The target was a MerR family transcriptional regulator from Liquorilactobacillus. Its binding site was a largely helical surface, where aromatic and aliphatic side chains lay among lysines, arginines and several acidic residues.

Target sequence: MTDEKFSLKADLVIGIGDLSKLTGVSTRQLRYWEKKGYLETPVTEKNVTRKYEFEAFYKVRAIKKYLDEGFTLGKAVERADQRKKQVMICKQFVIGNFIDVLVEDEEKLYGKIDMGYLDEVKSQHLYGIVDEKGTRFKLEID

The starting design was a 73-residue minibinder that faced this site with two helices and their connecting loop.

Starting sequence: NEEIKRLGRKFLKERAQIYLMAAIYGYLMGDEEQKRKASDFLYREFKKQLREMFGKYAPDLIKELKEIKEAFQ

Predicted complex (target, then binder):
Amino acid sequence: MTDEKFSLKADLVIGIGDLSKLTGVSTRQLRYWEKKGYLETPVTEKNVTRKYEFEAFYKVRAIKKYLDEGFTLGKAVERADQRKKQVMICKQFVIGNFIDVLVEDEEKLYGKIDMGYLDEVKSQHLYGIVDEKGTRFKLEID
Amino acid sequence: NEEIKRLGRKFLKERAQIYLMAAIYGYLMGDEEQKRKASDFLYREFKKQLREMFGKYAPDLIKELKEIKEAFQ
């Protein structure tokens, strides 16, 4: 799979105004956090409207929640970075195992997630199940 | 026409991963408001991207995008 001409996935950005509105953190605070090195921007040109990768939304929201809980800014940033690592691990697992989604009830939105084989000889096929009983794993054996 | 279908599926798959990320963050942070706000913002932006990139094919892709968004709510 090539992404040479279809690079839109790499350019999901959010302007500082929208980031402020969505997180409740003032633009002045956002610029301060950027100056402190707590936020990165995808574009550093001074004559361009300040924009962030959308993932910055999650970090800013996490920092704000930890500040509201009484942590200092430094501790809040540290905890936000720890959470990001946890999310990245979860994301990598899902992407690596999230092969397909099979819809079984379009109105109730039940179905199953093809998560692939657990073994090299492809005898153990793992699924994630979503139905009226909730969510669970199901292993189908040859 | 085959190329358009392939690009549309690629677009939607990549955006599904972004919606999944929003759901994971919401779950791990215990922050359903964050999840809803992120989801709504992403939907508006992805609709604009679909209209700009796919022209007359965008309405069908937008219907699929809405289904993806709802799957992660």

All structures and binding effects described here were computed, and experiments would be needed to confirm them. Each step changed the current lead, the best design up to that point, and was compared with it.

## Step 1: Q17E

Q17E, in the binder's first helix, improved predicted binding and became the current lead. Both glutamine and glutamate rested against target I95, so packing did not explain the gain. The negative charge may have suited nearby target K91, although no salt bridge was modelled.

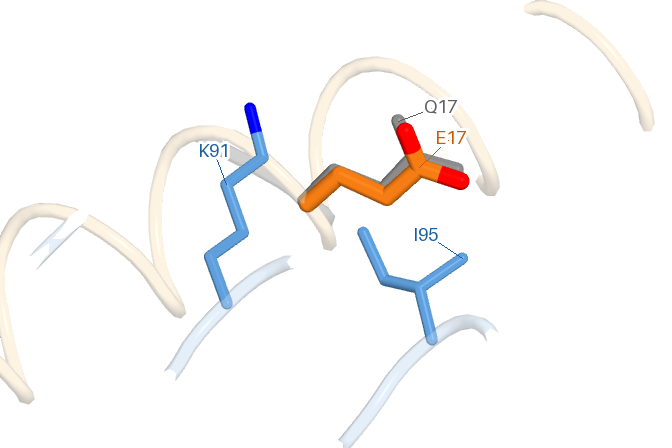
Q17E near target K91 and I95, with the old side chain gray, the new one orange and target residues blue. Dashes in these pictures mark polar contacts in a single prediction; the text counts only contacts that most of the models share.

## Step 2: E17K

E17K was computed to be unfavorable, and E17 stayed. Lysine still touched target I95, but binder I24, L28 and M29 lost contacts with target V87, R83 and Y66, respectively. With glutamate ahead of both glutamine and lysine, this position appeared to prefer negative charge.

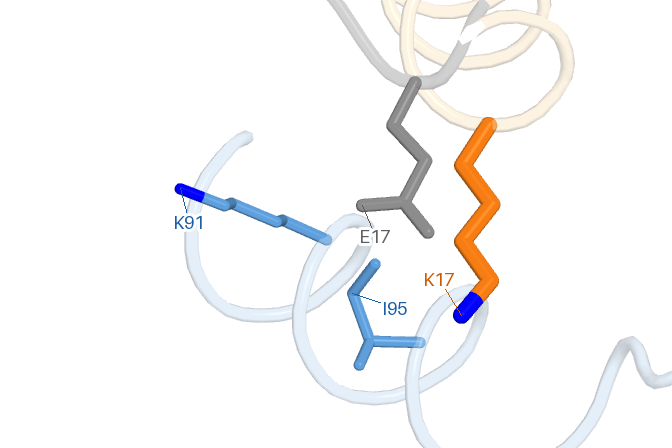
E17K beside target K91 and I95.

## Step 3: L28Q

Predicted binding was reduced by L28Q. Leucine, late in the first helix, had lain against target R83 and V87. Glutamine hydrogen-bonded to R83 but gave up V87, and binder M29 lost target Y66. New contacts, here and elsewhere, apparently could not repay the lost nonpolar packing.

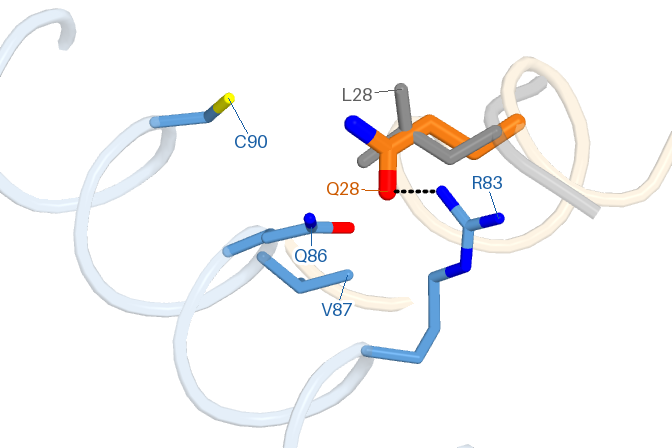
L28Q with target R83, Q86, V87 and C90.

## Step 4: L28E

L28E was expected to hurt binding greatly. Glutamate formed a salt bridge with target R83, yet the contact with target V87 disappeared again, as did that between binder M29 and target Y66. Stripping water from a carboxylate probably cost more than the ion pair returned, and leucine was kept.

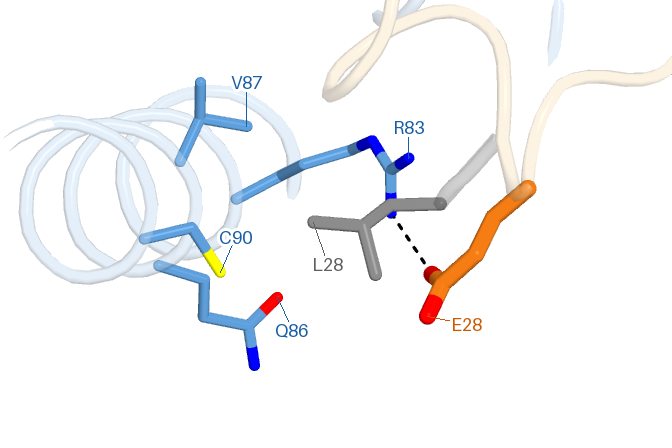
L28E with target R83, Q86, V87 and C90.

## Step 5: M21Y/K37L

M21Y/K37L was computed to be favorable, and both changes entered the current lead. In the preceding lead, M21 on the first helix had touched only target Y58, whereas tyrosine also reached V87, M88 and K91. On the second helix, K37 had only grazed target L22, while leucine settled against target F57. Both changes plausibly buried more nonpolar surface, but neither was tested alone.

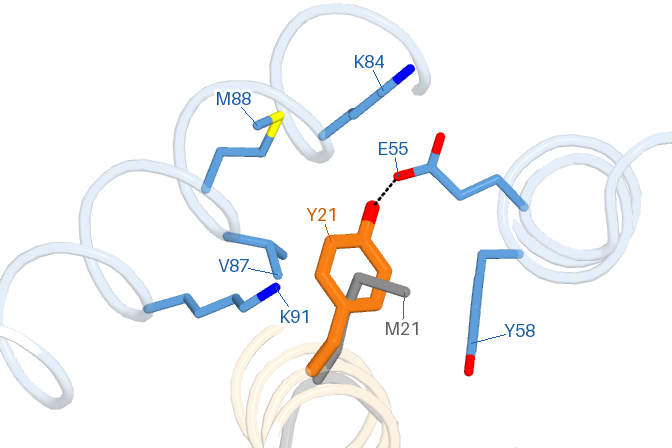
M21Y among target E55, Y58, V87, M88 and K91.

## Step 6: M29I

M29I reduced predicted binding and was dropped. At the end of the first helix, methionine had contacted target A62, K65, Y66 and R83, with a backbone hydrogen bond to K65. Isoleucine retained only R83, and binder L28 lost contacts too. The shorter, branched side chain probably lacked the reach to span this patch.

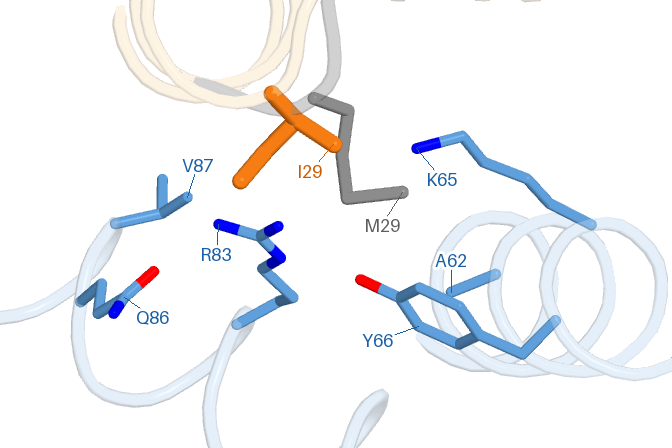
M29I among target A62, K65, Y66 and R83.

## Step 7: E14F/Y25W

Predicted binding was sharply reduced with E14F/Y25W, and neither change was kept. In the first helix, E14 had lacked a consistent partner, while Y25 had nestled against target Y58, R83 and V87. The variant could not be placed reliably on the target. Tryptophan may have been too bulky, but the new phenylalanine could also have been responsible.

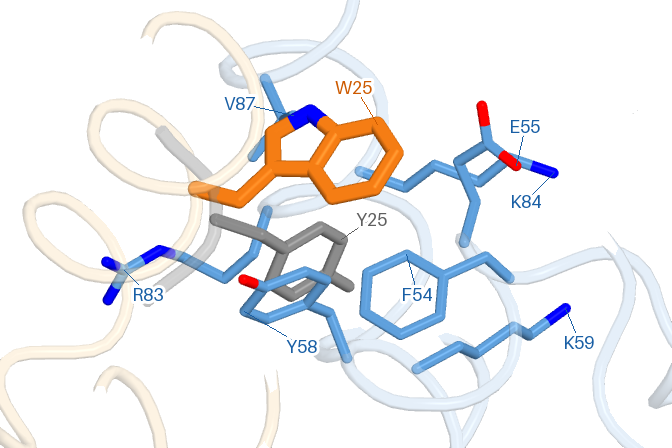
Y25W with target Y58, R83 and V87.

## Step 8: F41V

F41V was computed to be unfavorable, so phenylalanine remained. From the second helix, its ring had spanned target I14, L22 and F54. Valine reached only the last of these, suggesting that this hydrophobic patch called for size as well as nonpolar character.

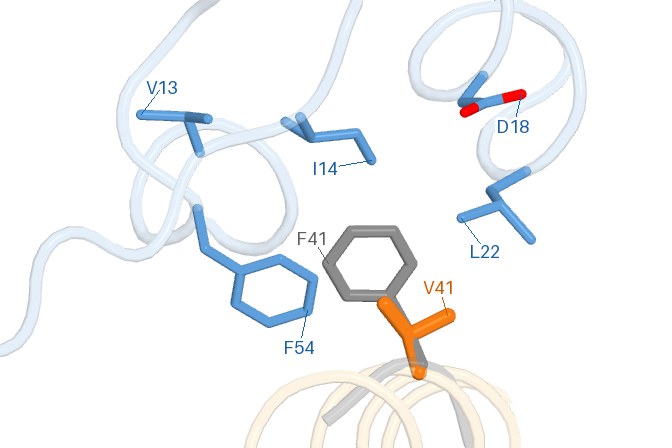
F41V facing target I14, L22 and F54.

## Step 9: I4L

I4L left predicted binding essentially unchanged and was not adopted. Near the binder's amino terminus, isoleucine had made no lasting contact, whereas leucine met target F6. This peripheral contact seemed to contribute little.

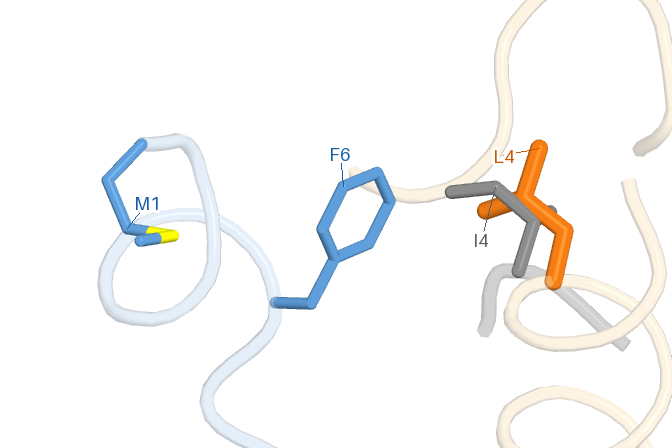
I4L near target M1 and F6.

## Step 10: L28D/M53Y

L28D/M53Y was computed to be strongly unfavorable and was discarded. Aspartate formed a salt bridge with target R83 but surrendered leucine's contacts with target Q86 and V87. On the second helix, tyrosine touched target F6 as methionine had. The resemblance to L28E pointed toward the aspartate, although a cost from M53Y could not be excluded.

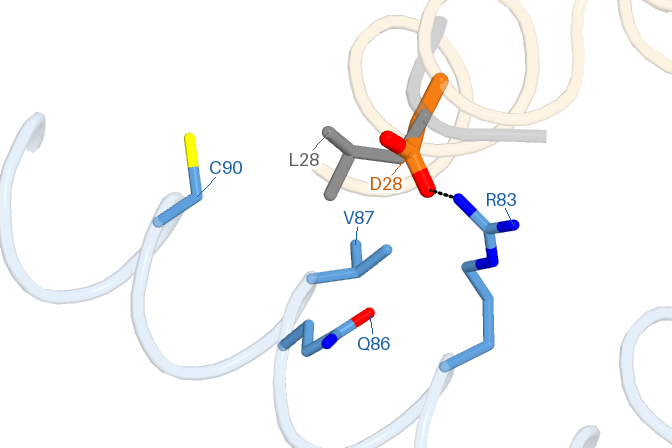
L28D with target R83, Q86, V87 and C90.

## Step 11: Q34Y

Q34Y, early in the second helix, was expected to hurt, and glutamine stayed. Both side chains contacted target F57, Y58 and R61. Elsewhere, binder Y25 gained a hydrogen bond to the backbone of target Y58, but binder A22, Y25 and L28 lost packing contacts. The larger ring may have disturbed the seating of the first helix.

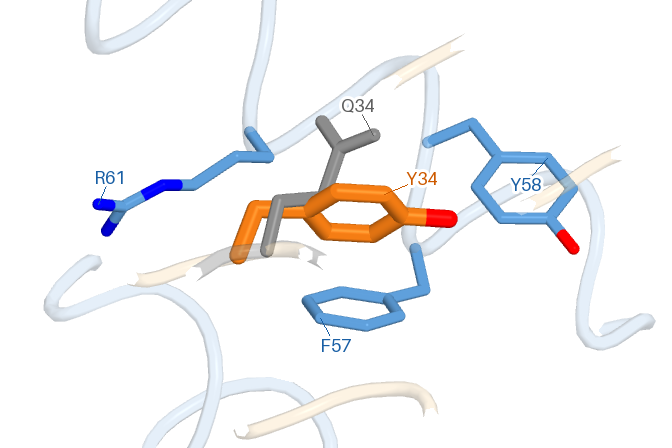
Q34Y against target F57, Y58 and R61.

## Step 12: Y21V/D31W

With Y21V/D31W, predicted binding was reduced and the current lead stood. Valine held on to target K91 but lost Y58, V87 and M88. In the binder's loop, tryptophan lay against target R61, A62 and K65, at the price of aspartate's salt bridge to R61. Either loss could have accounted for the result.

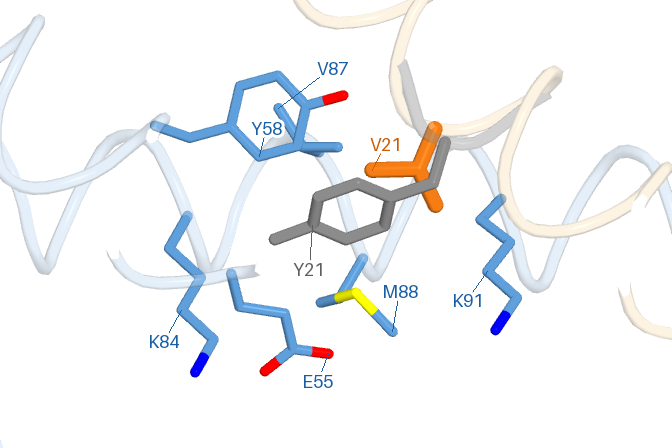
Y21V among target Y58, V87, M88 and K91.

## Step 13: L28Y

L28Y was computed to be unfavorable and was set aside. Tyrosine kept target V87 and reached C90, but left R83 and Q86, while binder A22, Y25 and D31 also lost contacts. Taken with the earlier replacements, this suggested that leucine's shape mattered along with its hydrophobicity.

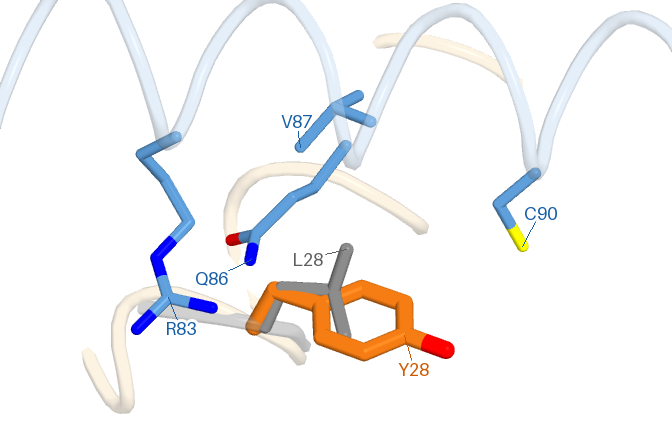
L28Y with target R83, Q86, V87 and C90.

## Step 14: Q49L

Q49L greatly reduced predicted binding, so glutamine was retained. From the second helix it had hydrogen-bonded to the backbone of target D11, while leucine found no stable partner. Binder Y25 and L28 also lost contact with target R83. The hydrogen bond may have helped position the whole binder, a role that a hydrocarbon side chain could not fill.

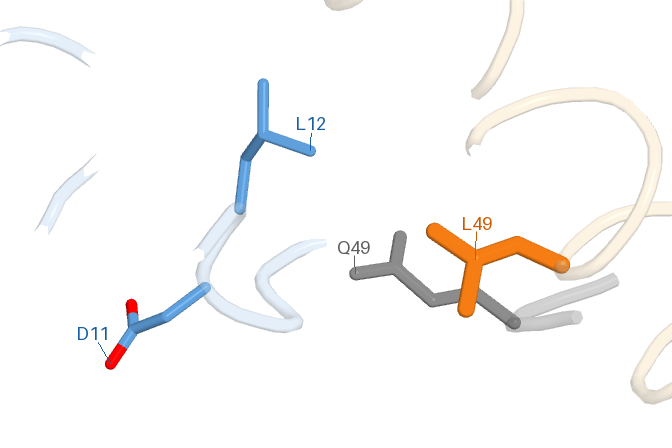
Q49L beside target D11 and L12.

## Step 15: D31S/A38V

D31S/A38V was expected to hurt substantially and was not carried forward. Serine replaced the loop's salt bridge to target R61 with a hydrogen bond. On the second helix, alanine had fitted against target F54, F57 and Y58, and valine lost Y58 despite being larger. Weaker charge pairing, crowding against the rings, or both could have contributed.

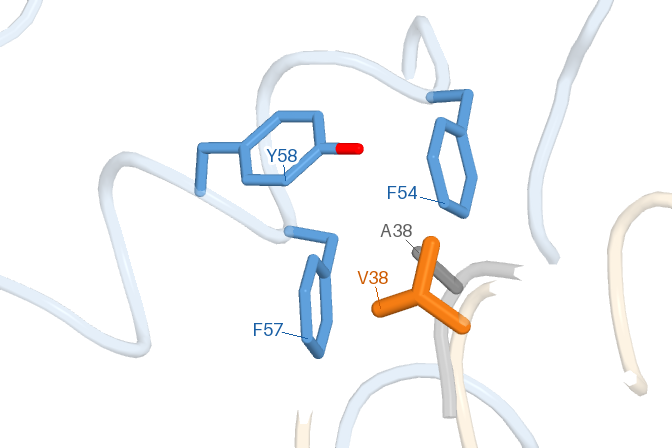
A38V against target F54, F57 and Y58.

## Step 16: Y25H

Predicted binding was about the same with Y25H, and tyrosine stayed. Histidine preserved the contacts with target Y58, R83 and V87, so a smaller aromatic ring appeared sufficient. New contacts from binder L20 and Q49 brought no clear benefit.

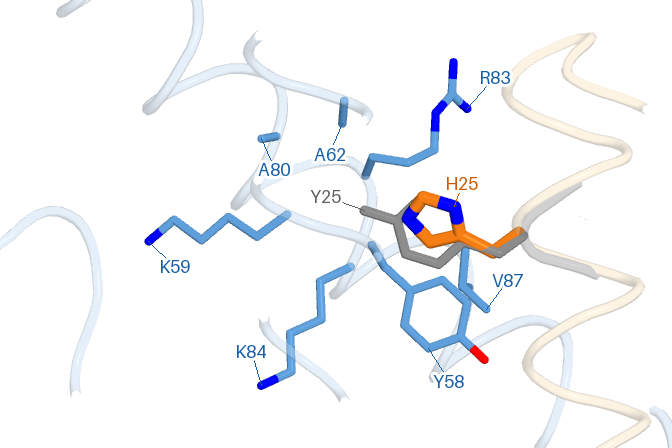
Y25H with target Y58, R83 and V87.

## Step 17: L42M

L42M was computed to be roughly neutral and was not taken up. Both side chains reached from the second helix to target L12 and F54, consistent with a position that accepted either of two similarly sized nonpolar residues.

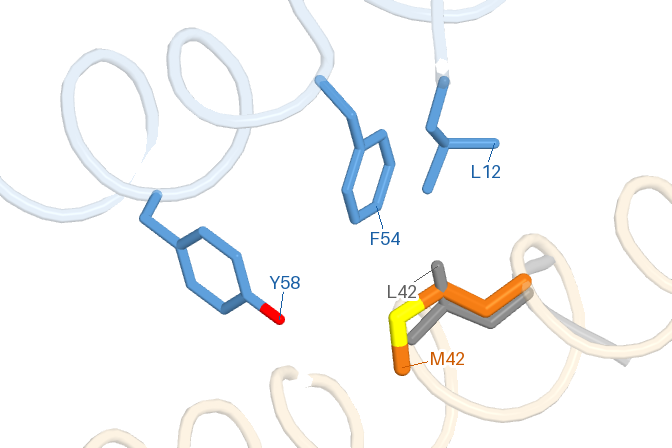
L42M near target L12, F54 and Y58.

## Step 18: I18D

I18D, in the first helix, was expected to help and became the current lead. Isoleucine had touched target L12, aspartate had no persistent partner, and binder F41 lost target L22. These contacts did not explain the improvement.

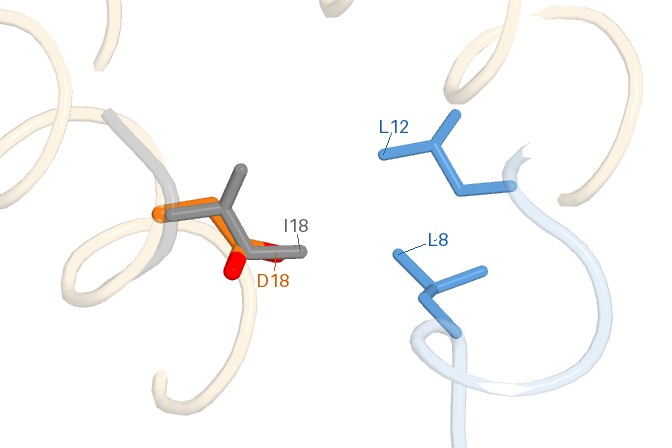
I18D near target L8 and L12.

## The resulting design

The best design overall carried Q17E/I18D/M21Y/K37L. Its predicted binding was far better than that of the starting design, and its interface was modelled with confidence, including a hydrogen bond from binder Y21 to target E55.

Final sequence: NEEIKRLGRKFLKERAEDYLYAAIYGYLMGDEEQKRLASDFLYREFKKQLREMFGKYAPDLIKELKEIKEAFQ

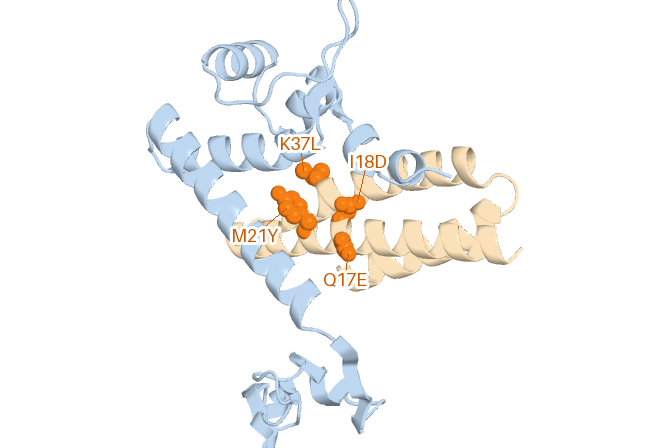
The final complex, with the target pale blue, the binder pale orange and side chains that differ from the start as orange spheres.

On the binder's first helix, the predictions favored close packing around target Y58, R83 and V87. This came from tyrosine at 21 (introduced together with leucine at 37), tyrosine or histidine at 25, leucine at 28 and a long, flexible methionine at 29. Acidic residues were preferred at binder positions 17 and 18, for less certain reasons.

On the second helix, they favored a large ring at 41 and leucine or methionine at 42 against the hydrophobic patch around target F54, with glutamine at 34 and at 49, where it bonded to the target backbone. Paired changes gave more tentative support to a small residue at binder position 38 and a loop aspartate at 31 opposite target R61.

The predictions argued against shortening binder M29 or F41, enlarging Q34, placing lysine at 17 or removing the hydrogen bond at 49. Most consistently, they disfavored replacing the well-fitted leucine at 28, even when the replacement gained a hydrogen bond or salt bridge.